User: A phenylalanine sits among charged neighbours on a strand of my target, the POTRA domain of the cell division protein DivIB from Bacillus cytotoxicus. How does this nanobody engage it?

Target: SNIKKISVFGNHYMTDEQVMEKSGITYKTSYFRVTARQAEENLKKQIEIKSVDVKKRFPNKIDIHIEEY

Starting binder: EVQLLESGGGEVQPGGSLRLSCAASGFTDDDVKMSWYRQAPGKQREWVSTILNDDGIDYAESVKGRFTISRDNAKNTLYLQMSSLRAEDTAVYYCAAKEPILLFGHGPEGRSPQYWGQGTLVTVKP

The two are predicted to dock like this:
Amino acid sequence: SNIKKISVFGNHYMTDEQVMEKSGITYKTSYFRVTARQAEENLKKQIEIKSVDVKKRFPNKIDIHIEEY
Amino acid sequence: EVQLLESGGGEVQPGGSLRLSCAASGFTDDDVKMSWYRQAPGKQREWVSTILNDDGIDYAESVKGRFTISRDNAKNTLYLQMSSLRAEDTAVYYCAAKEPILLFGHGPEGRSPQYWGQGTLVTVKP
């Protein structure tokens, strides 16, 4: 099943939509094939982001927790 | 229609306590991220606290240890318990809510609306 919901937490300067965009997760992303590690690697490339924790929430939600500088 | 209505503001002495409430209605999704902001006269609105779920609670440094955010999902109500209040806490306090990003089917969805309440005034006497 594809990802249907994304919640973003800890972003005070970036928007939720900007964080999702930088994570690489899109409306085409499969819940079962996506890995939290891949999304975290994508987000850690962003200069604004100090730390990242991505959690999969069965059956179709992703929670992205970040800490910005 | 989404509506947020704050209550519980008032006048208190330094060191006092207040509990703010925000009644929420009209959301179609229960994974809403809820926040408190405040705006003192002549200053920019500042973030106070946010709750997403049990793992997602955070506070601005200026209020850590004094304020506690919580919510009752059965009542769709957000709370801010304020303790050890100081004159610097005087502000209009706003409830805010952000829905999760919804990715419907295979469409290019990414919109996540933000909603605001009208505010409730907290005055801490000098």

Model: Every structure and binding effect here is inferred by computation, not observed. With each chain numbered sequentially, that residue is target F9, covered by the binder's CDR2. CDR3 pairs backbone to backbone with target K4 and I6, while CDR1 supplies salt bridges. Each step edits the parent, the best design so far.

User: Binder G56 in CDR2 grazes target F9 and H65. What is the effect of G56→Y?

Model: Slightly positive, as predicted. Y56 packs against both residues, its ring probably covering surface that glycine cannot reach. The edit joins the parent.

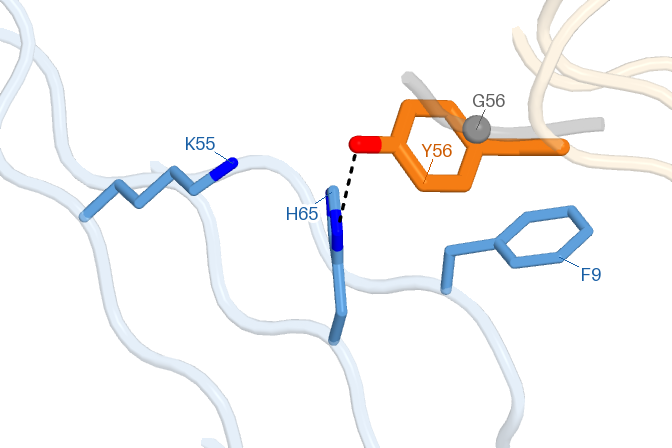
G56→Y beside target F9, K55 and H65, with the old residue gray, the new orange and the target blue. Throughout, dashed lines are the polar contacts of just the one model drawn; a bond that most other predictions lack is treated as absent in the text.

User: Binder H106 in CDR3 has no stable contact. How would you classify H106→R?

Model: Neutral for predicted affinity. The arginine only brushes target Y27, apparently adding little, so the parent stays.

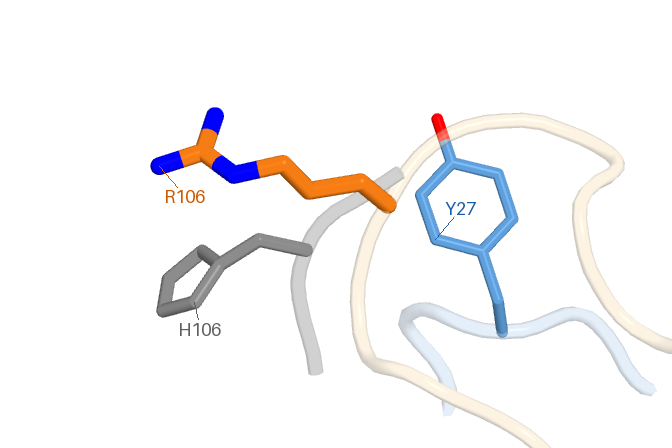
H106→R near target Y27.

User: In CDR3, L102 rests on target K5 and S112 grazes target E17. What is the net effect of L102→D with S112→P?

Model: No net effect is predicted, and neither is kept. D102 still rests on K5 and forms a salt bridge with target K4, while binder D31 trades its bridge to target K5 for one to R57. These changes may offset each other.

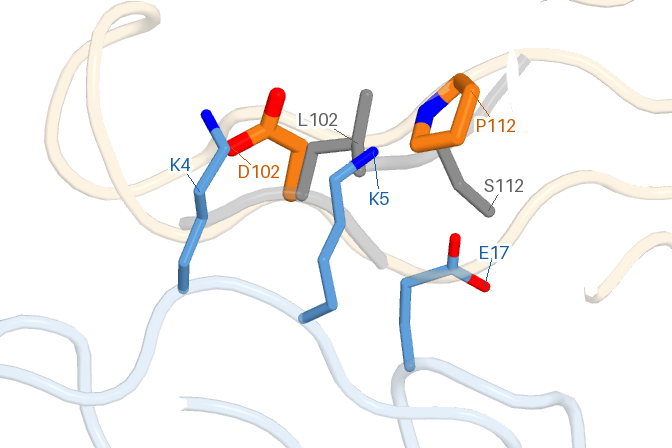
L102→D and S112→P with target K4, K5 and E17.

User: Consider K33→N, T50→L, I57→M and S112→V. K33 in CDR1 bonds to the backbone of target V8, lies against F9 and bridges to D16. T50 and I57 in CDR2 lack lasting contacts, and S112 grazes target E17. Is binding poorer, as my colleague thinks?

Model: Yes, it is predicted to be far poorer, and the parent stays. No reliable pose emerges, so the new contacts are unknown. Losing the lysine's charge and reach is a plausible cause, but no edit is isolated.

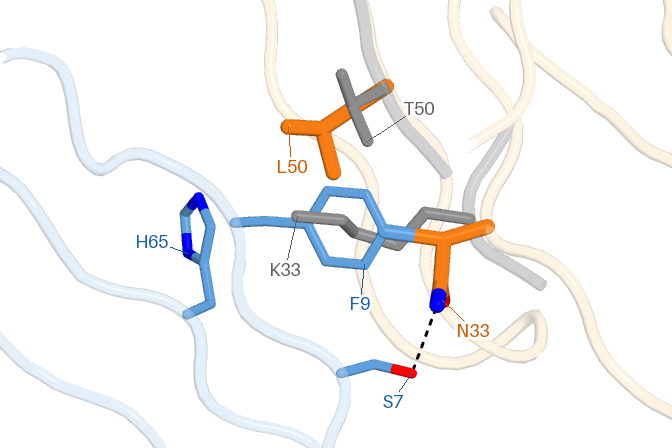
K33→N and T50→L near target S7, F9 and H65, with the parent overlaid on the new pose.

User: Binder L52 in CDR2 lies against target F9. Does L52→S tighten or loosen binding?

Model: Seemingly neither, in the model. Serine still touches F9, suggesting that leucine's bulk is dispensable here. The parent keeps L52.

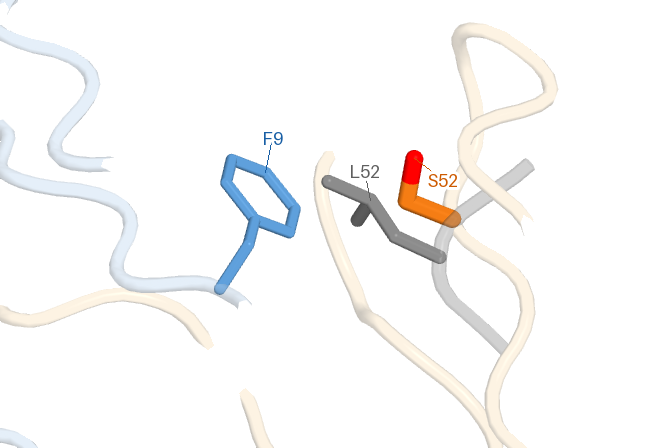
L52→S beside target F9.

User: Binder G107 in CDR3 skims target Y27. What is the effect of G107→L?

Model: Neutral, by prediction. Leucine packs against Y27, but the added contact brings no evident benefit, and the edit is dropped.

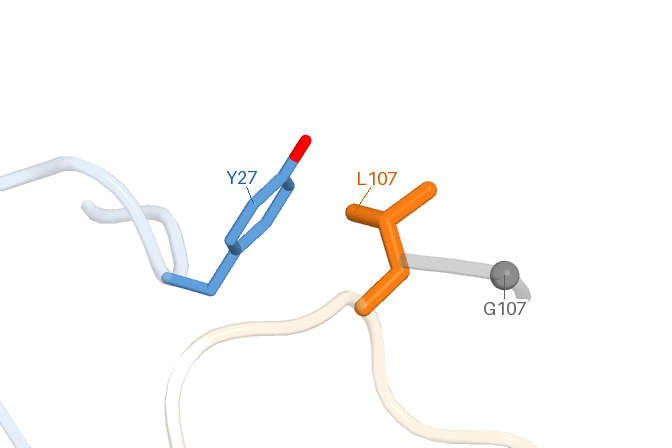
G107→L near target Y27, with the parent overlaid.

User: Binder L103 in CDR3 nestles among target I3, K4, I6, M20 and Y27, with a backbone hydrogen bond to K4. How would you classify L103→I?

Model: As affinity-reducing in the prediction, so leucine stays. Isoleucine keeps the backbone bond but stops packing against K4, and binder D31 loses its bridge to target K61. Branching nearer the backbone probably suits this pocket less well.

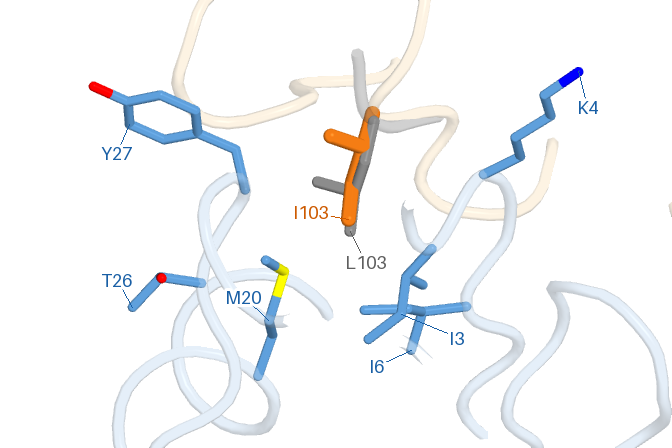
L103→I among target I3, K4, I6, M20, T26 and Y27.

User: In CDR3, G105 has no lasting contact and S112 grazes target E17. What is the net effect of G105→Y with S112→N?

Model: No net change in computed binding, so neither is kept. Y105 finds no partner. N112 hydrogen-bonds to target D16, but binder K98 loses its bridge to target E17, perhaps cancelling the gain.

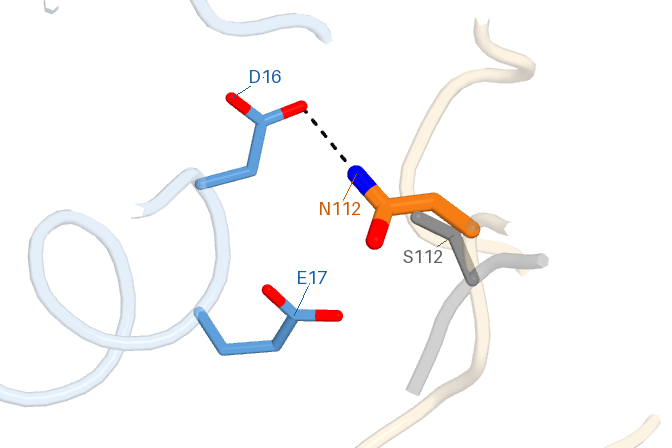
S112→N beside target D16 and E17.

User: Consider P100→E, L102→V, L103→F and S112→Y in CDR3. P100 and L102 lie against target K5, L103 fills its pocket, and S112 grazes target E17. Is my colleague right to expect poorer binding?

Model: Yes, predicted binding is much poorer, and the parent stays. E100 bridges to target K5 and K61, while binder D29 and D31 lose their bridges to K5. V102 stays on K5, F103 also reaches target T26, and Y112 makes a backbone bond to E17. Competition for the lysine or a crowded pocket could be responsible, but the contacts do not settle it.

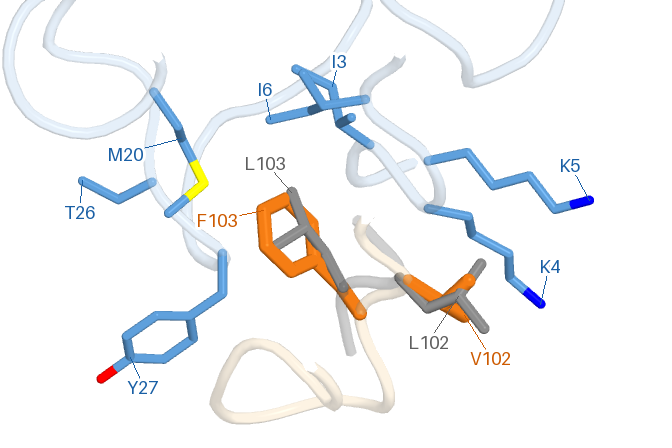
L103→F and L102→V with target I3, K4, K5, I6, M20, T26 and Y27.

User: With L103→M alone, replacing the leucine in that same pocket, is binding tightened or loosened?

Model: Slightly loosened, by the look of the model, so L103 remains. Methionine keeps the same partners, though binder D31 loses its bridge to target K61. The more flexible chain may fit less snugly than leucine.

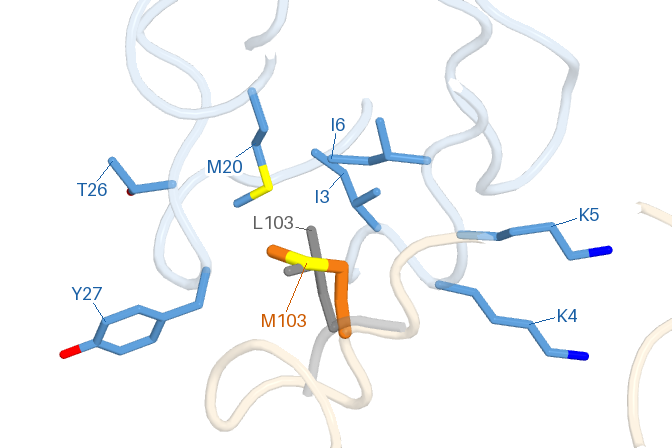
L103→M among target I3, K4, K5, I6, M20, T26 and Y27.

User: Neither H106 nor R111 in CDR3 holds a steady contact. What is the effect of H106→R with R111→D?

Model: Neutral, as computed, and the parent is unchanged. R106 brushes target Y27. D111 packs against target E17, where repulsion between like charges may offset the contact.

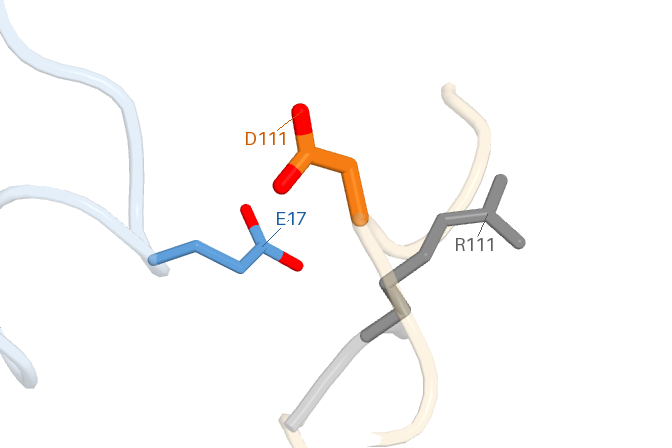
R111→D beside target E17.

User: In CDR3, P108 skims target Y27 and G110 has no regular partner. How would you classify P108→L with G110→D?

Model: Neutral for expected affinity, so neither is carried forward. L108 makes no stable contact and D110 only grazes target E17, probably too little to matter.

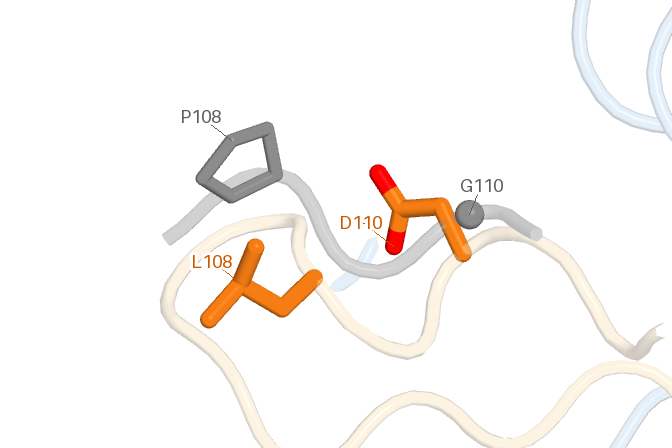
P108→L and G110→D with the parent overlaid and no target residue close enough to draw.

User: Binder S112 lightly touches target E17. What is the net effect of S112→P alone?

Model: A net loss in predicted binding, so the parent stays. Proline holds no steady contact, and binder L103 stops packing against target K4. Proline may restrict this version of the loop unfavourably, though the neutral pairing with L102→D suggests that context matters.

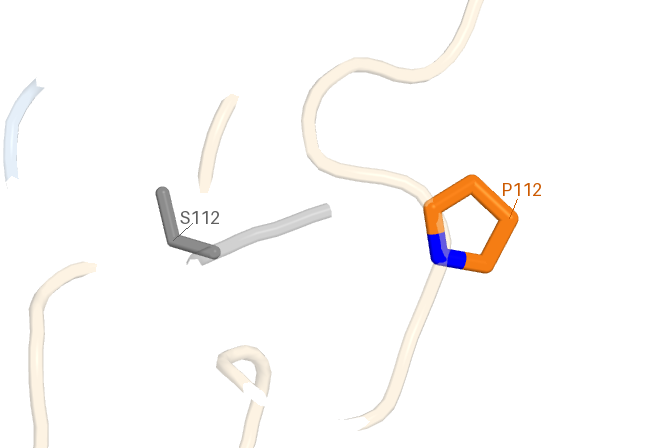
S112→P with the parent overlaid and no target residue close enough to draw.

User: Consider H106→R, G107→T, E109→Q and Q114→L in CDR3. Of the old residues, only G107 touches the target, faintly, at Y27. Is binding poorer, as my colleague thinks?

Model: No, it is predicted to be slightly stronger, and all four edits join the parent. T107 packs against Y27 and R106 brushes it, while Q109 and L114 have no stable contacts. Binder R111 now rests on target T15 and E17. The loop may sit better overall, but no single edit can take the credit.

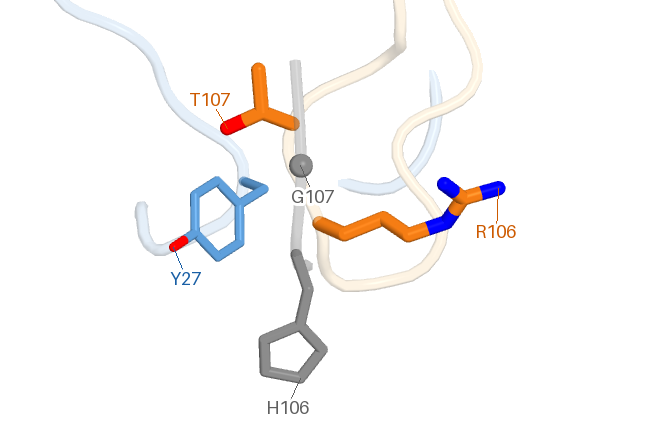
G107→T and H106→R near target Y27, with the previous parent overlaid.

User: Binder R111 now lies against target T15 and E17, and S112 makes a backbone bond to E17. With R111→D and S112→P, is binding tightened or loosened?

Model: Tightened, according to the model, and both are kept. D111 packs against target T15, D16 and E17 and hydrogen-bonds to the backbone of the latter two, while P112 grazes D16. Aspartate may cap the start of the target's helix, outweighing the nearby like charge and binder K98's lost bridge to E17. Neither edit helps in its earlier settings, so proline may position the aspartate, possibly aided by the previous step's edits.

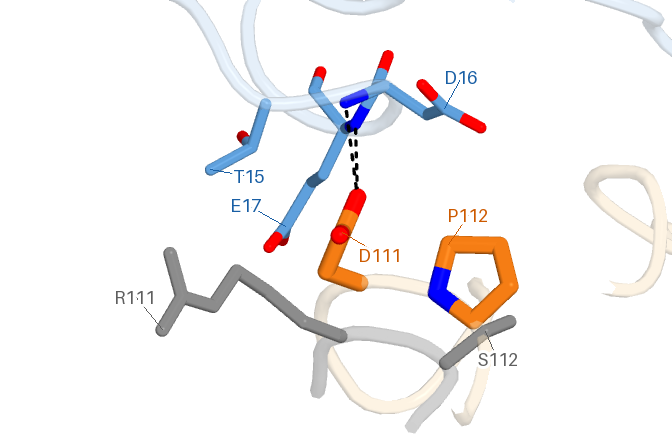
R111→D and S112→P with target T15, D16 and E17.

User: Which design is best overall?

Model: The one carrying G56→Y, H106→R, G107→T, E109→Q, R111→D, S112→P and Q114→L. It is predicted to bind far better than the start, with a confidently modelled interface.

Final binder: EVQLLESGGGEVQPGGSLRLSCAASGFTDDDVKMSWYRQAPGKQREWVSTILNDDYIDYAESVKGRFTISRDNAKNTLYLQMSSLRAEDTAVYYCAAKEPILLFGRTPQGDPPLYWGQGTLVTVKP

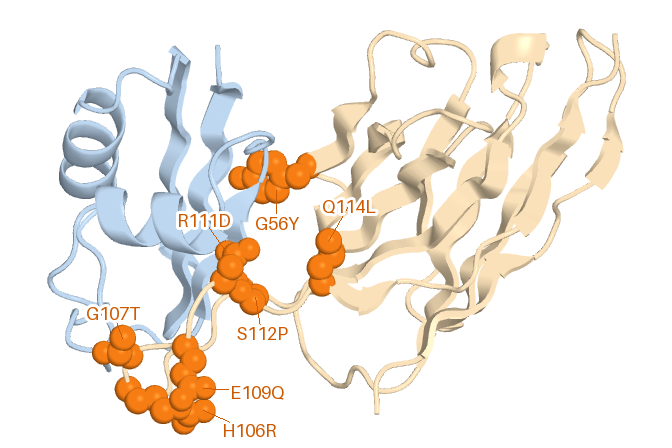
The final complex, with the target pale blue, the binder pale orange and the changed side chains as orange spheres.

User: What does this target want from a binder?

Model: The predictions favor backbone pairing of binder I101 and L103 with target I6 and K4, with leucine preferred in the hydrophobic pocket at 103. They favor an aromatic ring at binder position 56 over target F9 and H65. The best design also keeps complementary charges: binder D31 against target K5 and K61, and binder K33 and K98 against target D16. In the edited CDR3, where T107 meets target Y27, aspartate at 111 together with proline at 112 suits the backbone of target D16 and E17.

They disfavor isoleucine or, mildly, methionine at 103, and proline at 112 on its own. The largest predicted losses come from combined edits that include removing K33 or placing phenylalanine at 103. Extra contact alone, as with leucine at 107, does not ensure a predicted gain.